# Substitutions in an antibody Fv against a Chromobacterium MmcQ/YjbR protein

The target was an MmcQ/YjbR family DNA-binding protein from Chromobacterium: MLAAALLDDILASALALPGAEYDVKWGGARVASIGGKMFLICGGGALSYKVPDDDFLALSGLPGMRPAPYLARARWVQATSLEALGPDDIRRGVARSRELVLARLPKAQRLAWS

The starting Fv, numbered sequentially along each chain, was: VH: QVQLQESGPGLVKPSETLSLTCTVSGFVHTGYGIHWVRQAPGKGLEWLGVIFYQGVAFYNTPFTSRLTISVDTSKNQFSLKLSSVTAADTAVYYCARFLSFVLDHWGQGTLVTVSS VL: EIVLTQSPDFQSVTPKEKVTITCRASQSVYSDLHWYQQKPDQSPKLLIKHATTLVSGIPSRFSGSGSGTDFTLTINSLEAEDAATYYCQQYSSMPYTFGQGTKLEIK

Co-folded model of the target and the binder:
């Protein structure tokens, strides 16, 4: 279980990324999105975000990391503790998640937030 | 040329509410936050809280009962209200832009004195 | 909350000397630490971000080092304009906190 202050800090960092949107889904999960598509989920004492296909197995195998429940096929990982990755590693991972999600949006939206 | 400018009354009476505005200009995208930091005369920096353009706010623990930070996105204005002030709230109040993990631009600061 | 303790609180220094200011965190902040300079009647100015990265436009005589709990700001050849108060700030975890400050004065 990640500390509440860490969850707040990582969410705060995500909301300071260009074009970031905020919503609460599923009765409590705090979500950051770009172009209407999620790139960060904060809920249940954990953080979930998208990673590159080539990095998925390595990242999801680190201590404190796992494939995100219900999102492993989409190459999402979930951080449950800071054993292998520190907060700055998580912030960089979340920023990269936004880029991966943005890259799959229609061209007009990609240009608006690049 | 990002600019942040704090404004508000320089004198506030004890027990009243201190109200400040931070106006942001030279910058048009929506993924940033505004931190509020204060500095009592001759003292160090104290973090008060942060609000993001999306309306999400976080507060330093001692201030959760008295401090409200809000945003009016139509005016690019961020507001701070601190209720029930005492002389201990006399300080220079700064707003600063939080973007990509850093406080990259600071306002000039505004002194608020709490005195009868 | 993470307490940052700077050392020294105050130092009177001679131009061209090397100056070292330390910042110790009560728990690991990894590399999530910034250094600021504040001159009298001015707002803080960012010098070093992410513990070691020199901000564009800051003179190369400034450098930062460290990770975890122990951090250092170094001024390799002090200039008169460097007389100021220096603060470390962690952003590893809310509430974000500052060190108490180190005041440098010129002899």
């Amino acid at each position: 279980m990640l500390a509440a202050a860490l969850l707040d800090d990582i969410l705060a960092s995500a909301l300071a990324l260009p074009g970031a949107e905020y919503d609460v889904k599923w009765g409590g999960a705090r979500v950051a999105s770009i172009g209407g598509k999620m790139f960060l989920i904060c809920g249940g004492g954990a953080l979930s975000y998208k990673v590159p296909d080539d990095d998925f197995l390595a990242l999801s195998g680190l201590p404190g990391m796992r494939p995100a429940p219900y999102l492993a096929r989409a190459r999402w990982v979930q951080a449950t503790s800071l054993e292998a990755l520190g907060p700055d590693d998580i912030r960089r991972g979340v920023a990269r998640s936004r880029e991966l999600v943005l890259a799959r949006l229609p061209k007009a939206q990609r240009l608006a937030w690049s | 040329q990002v600019q942040l400018q704090e404004s508000g009354p320089g004198l506030v009476k004890p027990s009243e509410t201190l109200s400040l505005t931070c106006t942001v200009s030279g910058f048009v995208h929506t993924g940033y936050g505004i931190h509020w930091v204060r500095q009592a005369p001759g003292k160090g920096l104290e973090w008060l809280g942060v609000i993001f353009y999306q309306g999400v706010a976080f507060y330093n623990t001692p201030f959760t009962s008295r401090l409200t930070i809000s945003v009016d996105t139509s005016k690019n204005q961020f507001s701070l209200k601190l209720s029930s002030v005492t002389a201990a709230d006399t300080a220079v109040y700064y707003c600063a832009r939080f973007l990509s993990f850093v406080l990259d631009h600071w306002g000039q600061g505004t002194l608020v004195t709490v005195s009868s | 909350e993470i307490v940052l303790t700077q050392s020294p609180d105050f130092q009177s220094v001679t131009p061209k000397e090397k100056v070292t200011i330390t910042c110790r965190a009560s728990q690991s902040v990894y590399s999530d630490l910034h250094w600021y300079q504040q001159k009298p009647d001015q707002s803080p100015k960012l010098l070093i971000k992410h513990a070691t990265t020199l901000v564009s436009g800051i003179p190369s005589r400034f450098s930062g080092s460290g990770s975890g709990t122990d951090f250092t700001l170094t001024i390799n050849s002090l200039e008169a304009e460097d007389a100021a108060t220096y603060y470390c700030q962690q952003y590893s975890s809310m509430p974000y906190t500052f060190g108490q400050g180190t005041k440098l004065e010129i002899k």

All structures and effects described here were computed, and none was confirmed by experiment.

## The VH loops around target L15 and A16

The first trial, VH Y32L/F52Y, was a predicted regression from its parent, the starting design. In the parent, VH Y32 in CDR-H1 grazed target L15 and A16, while VH F52 in CDR-H2 lay against target A12, L15 and A16, a nonpolar patch of helix. The variant could not be placed reliably on the target, and the loss could not be assigned to either substitution.

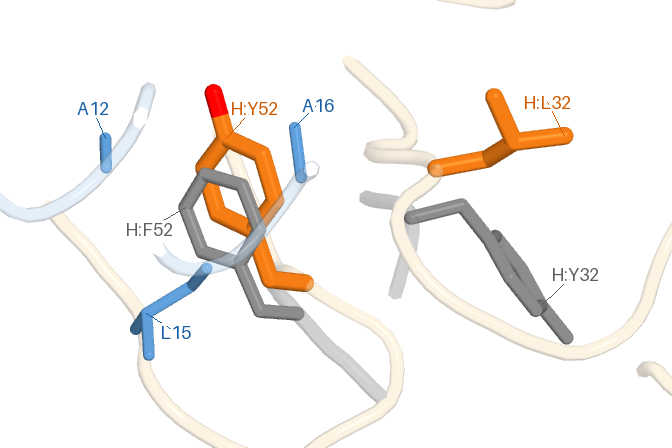
VH Y32L/F52Y beside target A12, L15 and A16, with old side chains in gray, new ones in orange and target residues in blue. Dashes in these pictures mark polar contacts in a single prediction; the discussion ignores those that don't recur across predictions.

With VH Y32R, engagement with the target was expected to be impaired. No dependable structure emerged, but a flexible, charged side chain was plausibly a poor replacement for a ring beside nonpolar target L15 and A16.

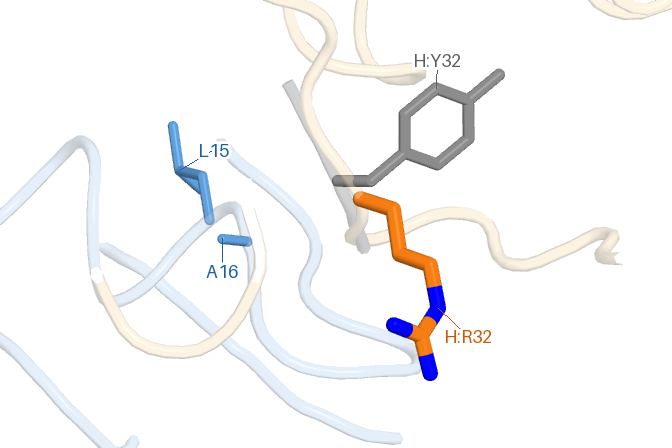
VH Y32R with target L15 and A16.

The affinity of VH H29L/Q54N was estimated to be lower than the parent's. VH H29 had only brushed target P18 and W113, whereas VH Q54 had hydrogen-bonded to the backbone of target L15 and A20 and rested against L15 and Y22. Asparagine, one methylene shorter, might not reach those backbone groups, but the variant's placement was uncertain and neither change was tested alone.

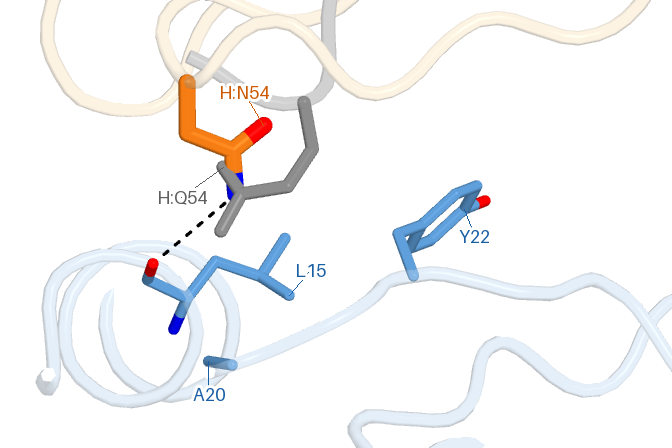
VH Q54N with target L15, A20 and Y22.

VH Y32L by itself was predicted to lose affinity, so this half of the first pair was enough to do harm. Its contacts could not be established. Since both a hydrophobic and a charged replacement had fared worse, the aromatic ring seemed to matter more than its light contact suggested, perhaps by supporting the loop.

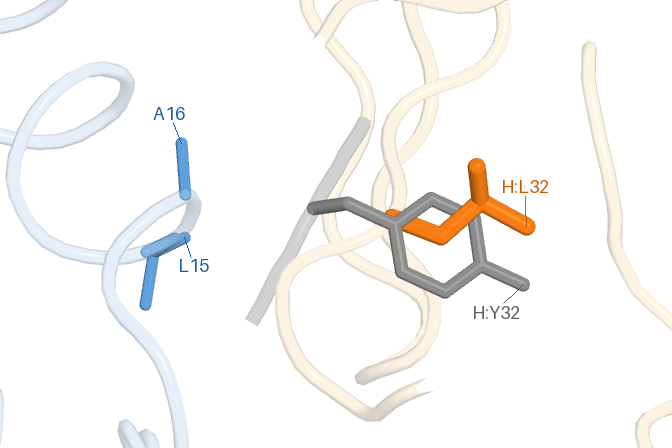
VH Y32L with target L15 and A16.

A binder carrying VH G31V/F58H was expected to underperform the parent. VH G31 had skimmed the target from L15 to G19, where the helix gives way to a loop, and VH F58 had leaned on target D8 and A12. Valine could have crowded that turn, and histidine offered a more polar ring, but no trustworthy structure was available to examine either possibility.

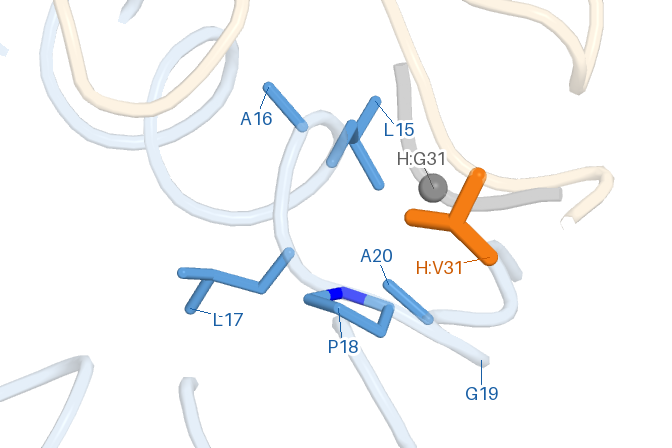
VH G31V, laid onto the parent's pose, with target residues L15 to A20.

VH H29L/F98Y left the modelled hold on the target looser. The pair changed the peripheral histidine and added a hydroxyl to the CDR-H3 ring that had covered target A16. The variant's position was again unresolved, leaving the cause open, and the starting design remained the parent.

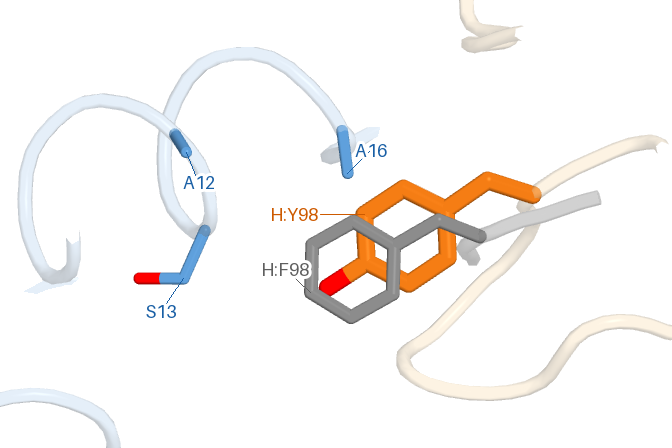
VH F98Y with target A12, S13 and A16.

## CDR-H3 and the edge of CDR-H1

VH F101Q was a large predicted improvement and became the parent. Glutamine touched the same target residues as phenylalanine had, S13 and R91. Elsewhere, VL S93 met target A5, while VH F58 lost contact with target A12 and VL M94 with target D9. A slimmer, flexible side chain probably fitted between the serine and arginine more easily than a rigid ring.

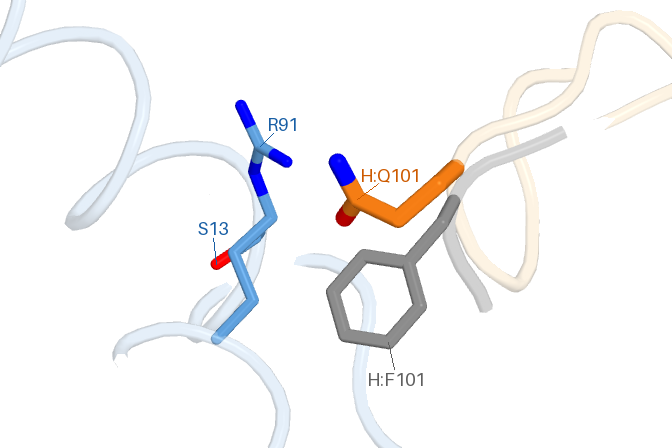
VH F101Q with target S13 and R91.

On taking up VH T30N/S100N, the binder was expected to engage the target more strongly, and both substitutions were carried forward. VH T30 had scarcely reached target G19 and W113, but the asparagine hydrogen-bonded to the G19 backbone and lay against W113. VH position 100 made no consistent target contact before or after. The new contacts thus arose at VH position 30, although the trial did not separate the two contributions.

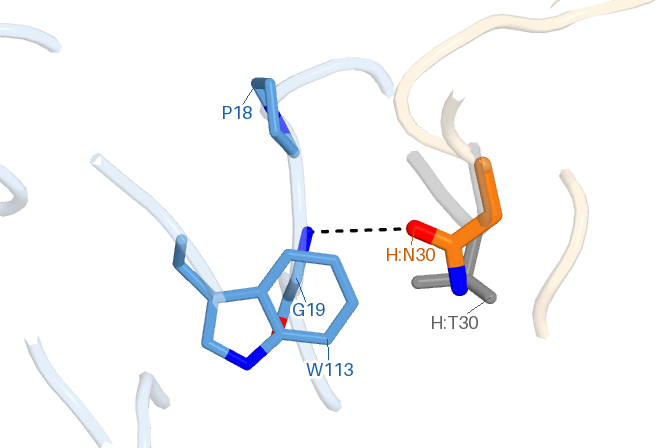
VH T30N with target P18, G19 and W113.

## CDR-L3 and the target helices

The estimated affinity of VL S93R was close to the parent's, and the substitution was not kept. Serine and arginine both touched target A5. The added positive charge formed no salt bridge, despite the nearby target D9.

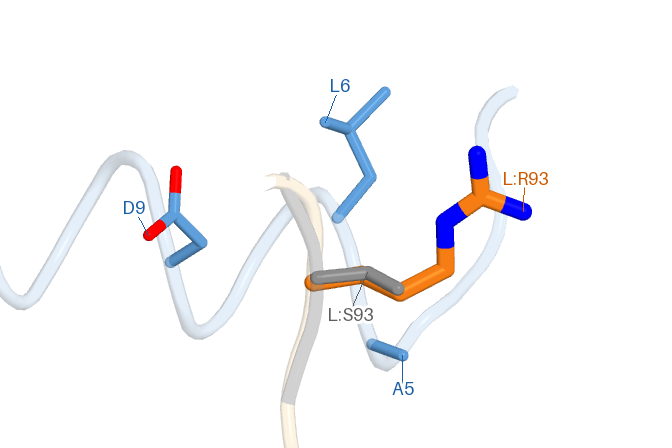
VL S93R with target A5, L6 and D9.

VL Y91L gave a predicted gain in affinity and was adopted. The tyrosine had pressed against target R91 and hydrogen-bonded to it through its own backbone, whereas leucine hardly touched it. The new contacts lay on the other chain: VH Y32 and N100 formed backbone-to-backbone hydrogen bonds with target L15 and A16, respectively, and VH L99 met target P18.

In exchange, VH N30 lost a hydrogen bond to target G19, VH Q101 its contact with target R91, and VL Y30 its contact with target G86. The smaller side chain may have let the Fv settle toward the end of the helix bearing target A16.

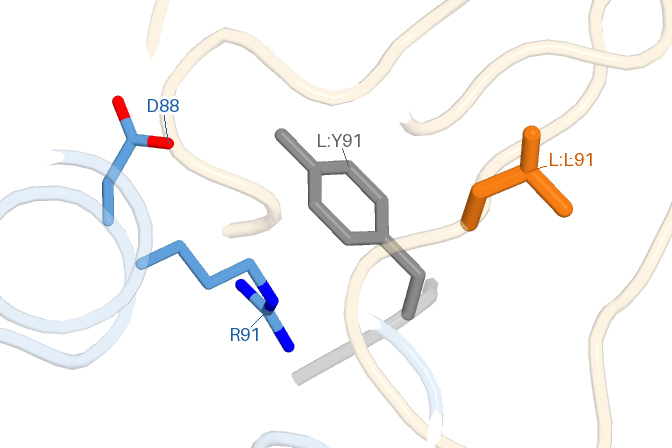
VL Y91L with target D88 and R91.

## The VH loops along target A12 to A20

VH Y32F left the modelled hold as it was, and tyrosine was retained. The bond to target L15 ran between backbones and survived the change. Set against the earlier leucine and arginine variants, this suggested that the ring was useful and its hydroxyl dispensable.

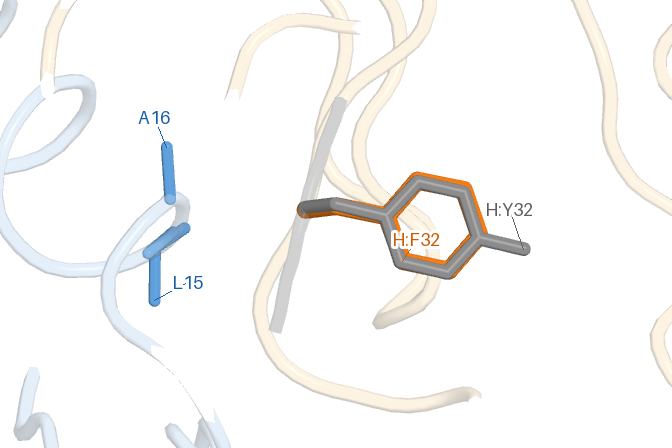
VH Y32F with target L15 and A16.

VH F98W was a predicted step back from the parent. Tryptophan spread over target A12, S13 and A16, where phenylalanine had covered only A16. However, VH Y32 lost its backbone bond to target L15, and VH N30 parted from target W113. The larger ring apparently enlarged its own footprint at the expense of CDR-H1.

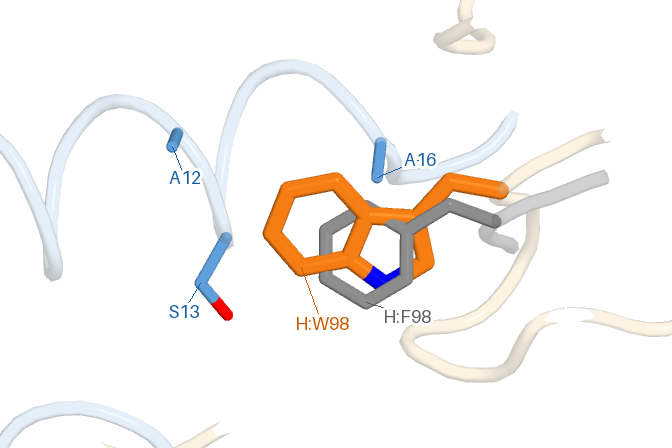
VH F98W with target A12, S13 and A16.

With VH G31A, engagement was expected to be severely impaired. Glycine had lain lightly along target L15 to A20, and alanine now pressed on target L17, P18 and A20. The bond from VH Y32 to target L15 disappeared, as did the contacts of VH N30 with target W113 and VH Q54 with target E21.

New contacts from VH Q101 to target R91 and from VL Y96 to target D9, including a hydrogen bond to the latter, did not compensate. The turn seemed to leave no room for even a methyl group, consistent with the earlier pair containing valine.

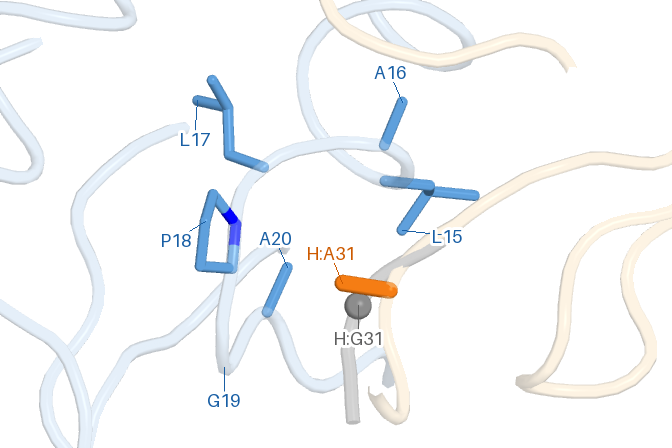
VH G31A with target residues L15 to A20.

The affinity of VH Q101M was estimated to be near that of the parent, which was kept. Methionine traded glutamine's hydrogen bond to target S13 for packing against target S13 and R91. VL S93 gained a hydrogen bond to target D9, and VH N30 lost touch with target W113. Glutamine's earlier advantage over phenylalanine therefore probably owed more to shape and flexibility than to its amide.

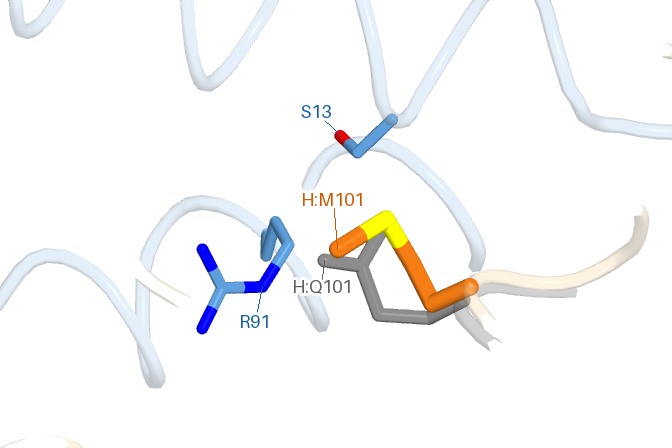
VH Q101M with target S13 and R91.

## CDR-L3 between target D9 and R91

With VL L91W/S93R included, the binder was predicted to fall far short of the parent. Tryptophan regained the backbone hydrogen bond to target R91, and arginine touched target A5, where serine had grazed target D9. The rearrangement seen with VL Y91L was reversed: the older contacts of VH N30, VH Q101 and VL Y30 returned, while the backbone bonds to target L15 and A16 and the contact with target P18 vanished.

Because VL S93R had been neutral in an earlier parent, bulk at VL position 91 was the likelier cause, although tryptophan was never tested alone.

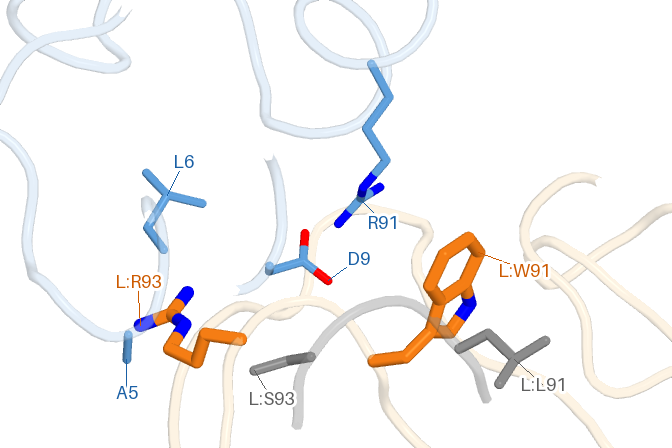
VL L91W/S93R with target A5, L6, D9 and R91.

VL M94H left the computed grip essentially unchanged and was not adopted. Methionine had hydrogen-bonded through its backbone to target D9, whereas histidine rested on target A4 and hydrogen-bonded to target D8. The Fv also took a different pose, so the similar outcome did not show that the two residues were interchangeable within one arrangement.

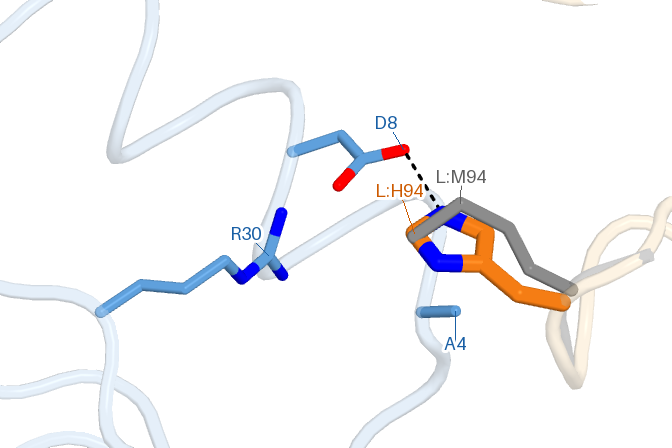
VL M94H, with the parent laid onto the new pose, beside target A4, D8 and R30.

## VH contacts at target A16 and G19

VH F98Y, now alone, was a large predicted regression. Tyrosine reached target S13 as well as A16, but the hydrogen bonds from VH Y32 to target L15 and from VH Q101 to target S13 were lost, along with the contact of VL Y30 with target D88. VH Q101 instead lay against target S13 and R91, and VL Y96 bonded to target D9.

Since the larger tryptophan had cost less, size alone was an insufficient explanation. The hydroxyl may have been buried without a suitable partner.

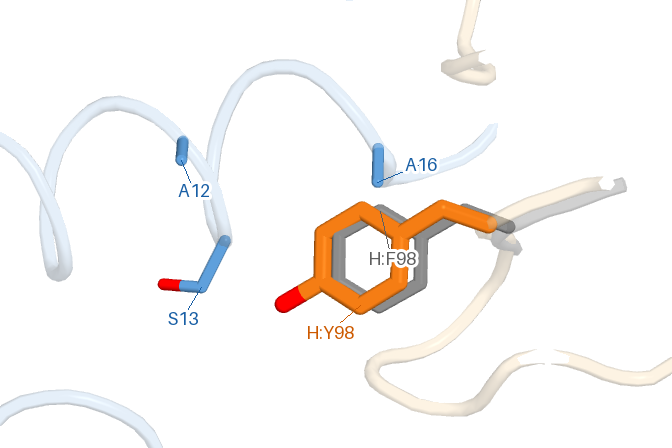
VH F98Y with target A12, S13 and A16.

With VH N30V, engagement was expected to be preserved, and the parent stood. Asparagine had made a backbone-to-backbone bond with target G19 and touched target W113, while valine lay against both without that bond. Nonpolar contact apparently served about as well at this edge.

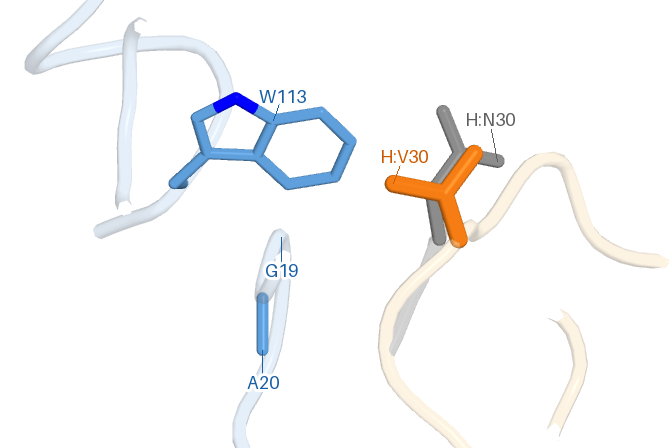
VH N30V with target G19, A20 and W113.

## The interface as a whole

The best design carried VH T30N/S100N/F101Q and VL Y91L. Its interface was modelled with confidence, and its predicted binding was far better than that of the starting Fv.

Its sequence was: VH: QVQLQESGPGLVKPSETLSLTCTVSGFVHNGYGIHWVRQAPGKGLEWLGVIFYQGVAFYNTPFTSRLTISVDTSKNQFSLKLSSVTAADTAVYYCARFLNQVLDHWGQGTLVTVSS VL: EIVLTQSPDFQSVTPKEKVTITCRASQSVYSDLHWYQQKPDQSPKLLIKHATTLVSGIPSRFSGSGSGTDFTLTINSLEAEDAATYYCQQLSSMPYTFGQGTKLEIK

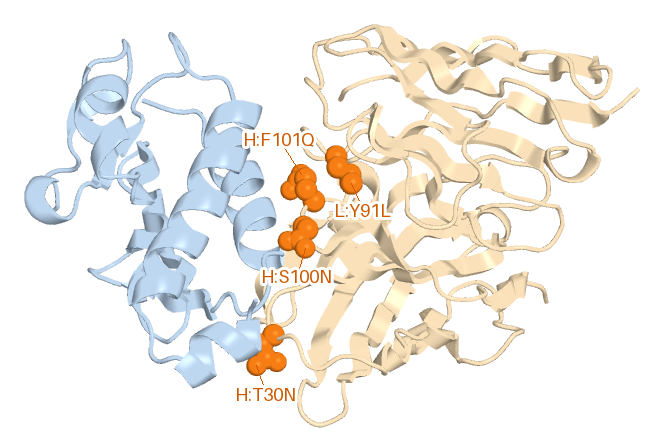
The whole final complex, with the target in pale blue, the binder in pale orange and the side chains that differ from the start as orange spheres.

The predictions favored a close fit of VH around target L15, A16 and the following loop. VH F52, V56, F98 and L99 supplied nonpolar contacts, while the side chain of VH Q54 lay along target L15, E21 and Y22. VH N30, Y32, Q54 and N100 hydrogen-bonded to the target backbone. On the other side, VL S31 bonded to target D88, VL D32 formed a salt bridge with target R91 despite lying near the like-charged D88, and the backbones of VL S92 and M94 bonded to target R91 and D9. Many of these positions were never varied alone, so their individual importance remained uncertain.

Among the residues compared, the predictions favored glycine at VH 31, tyrosine or phenylalanine at VH 32, phenylalanine at VH 98, a flexible glutamine or methionine at VH 101, and leucine over an aromatic residue at VL 91. VH 30 accepted asparagine or valine, and VL 93 and 94 each tolerated the replacement tried. They disfavored losing the ring at VH 32 or adding bulk at VH 31 and 98. The bulkier residues gained contacts of their own, but each time a structure could be examined, the backbone bond to target L15 was gone and predicted binding had fallen.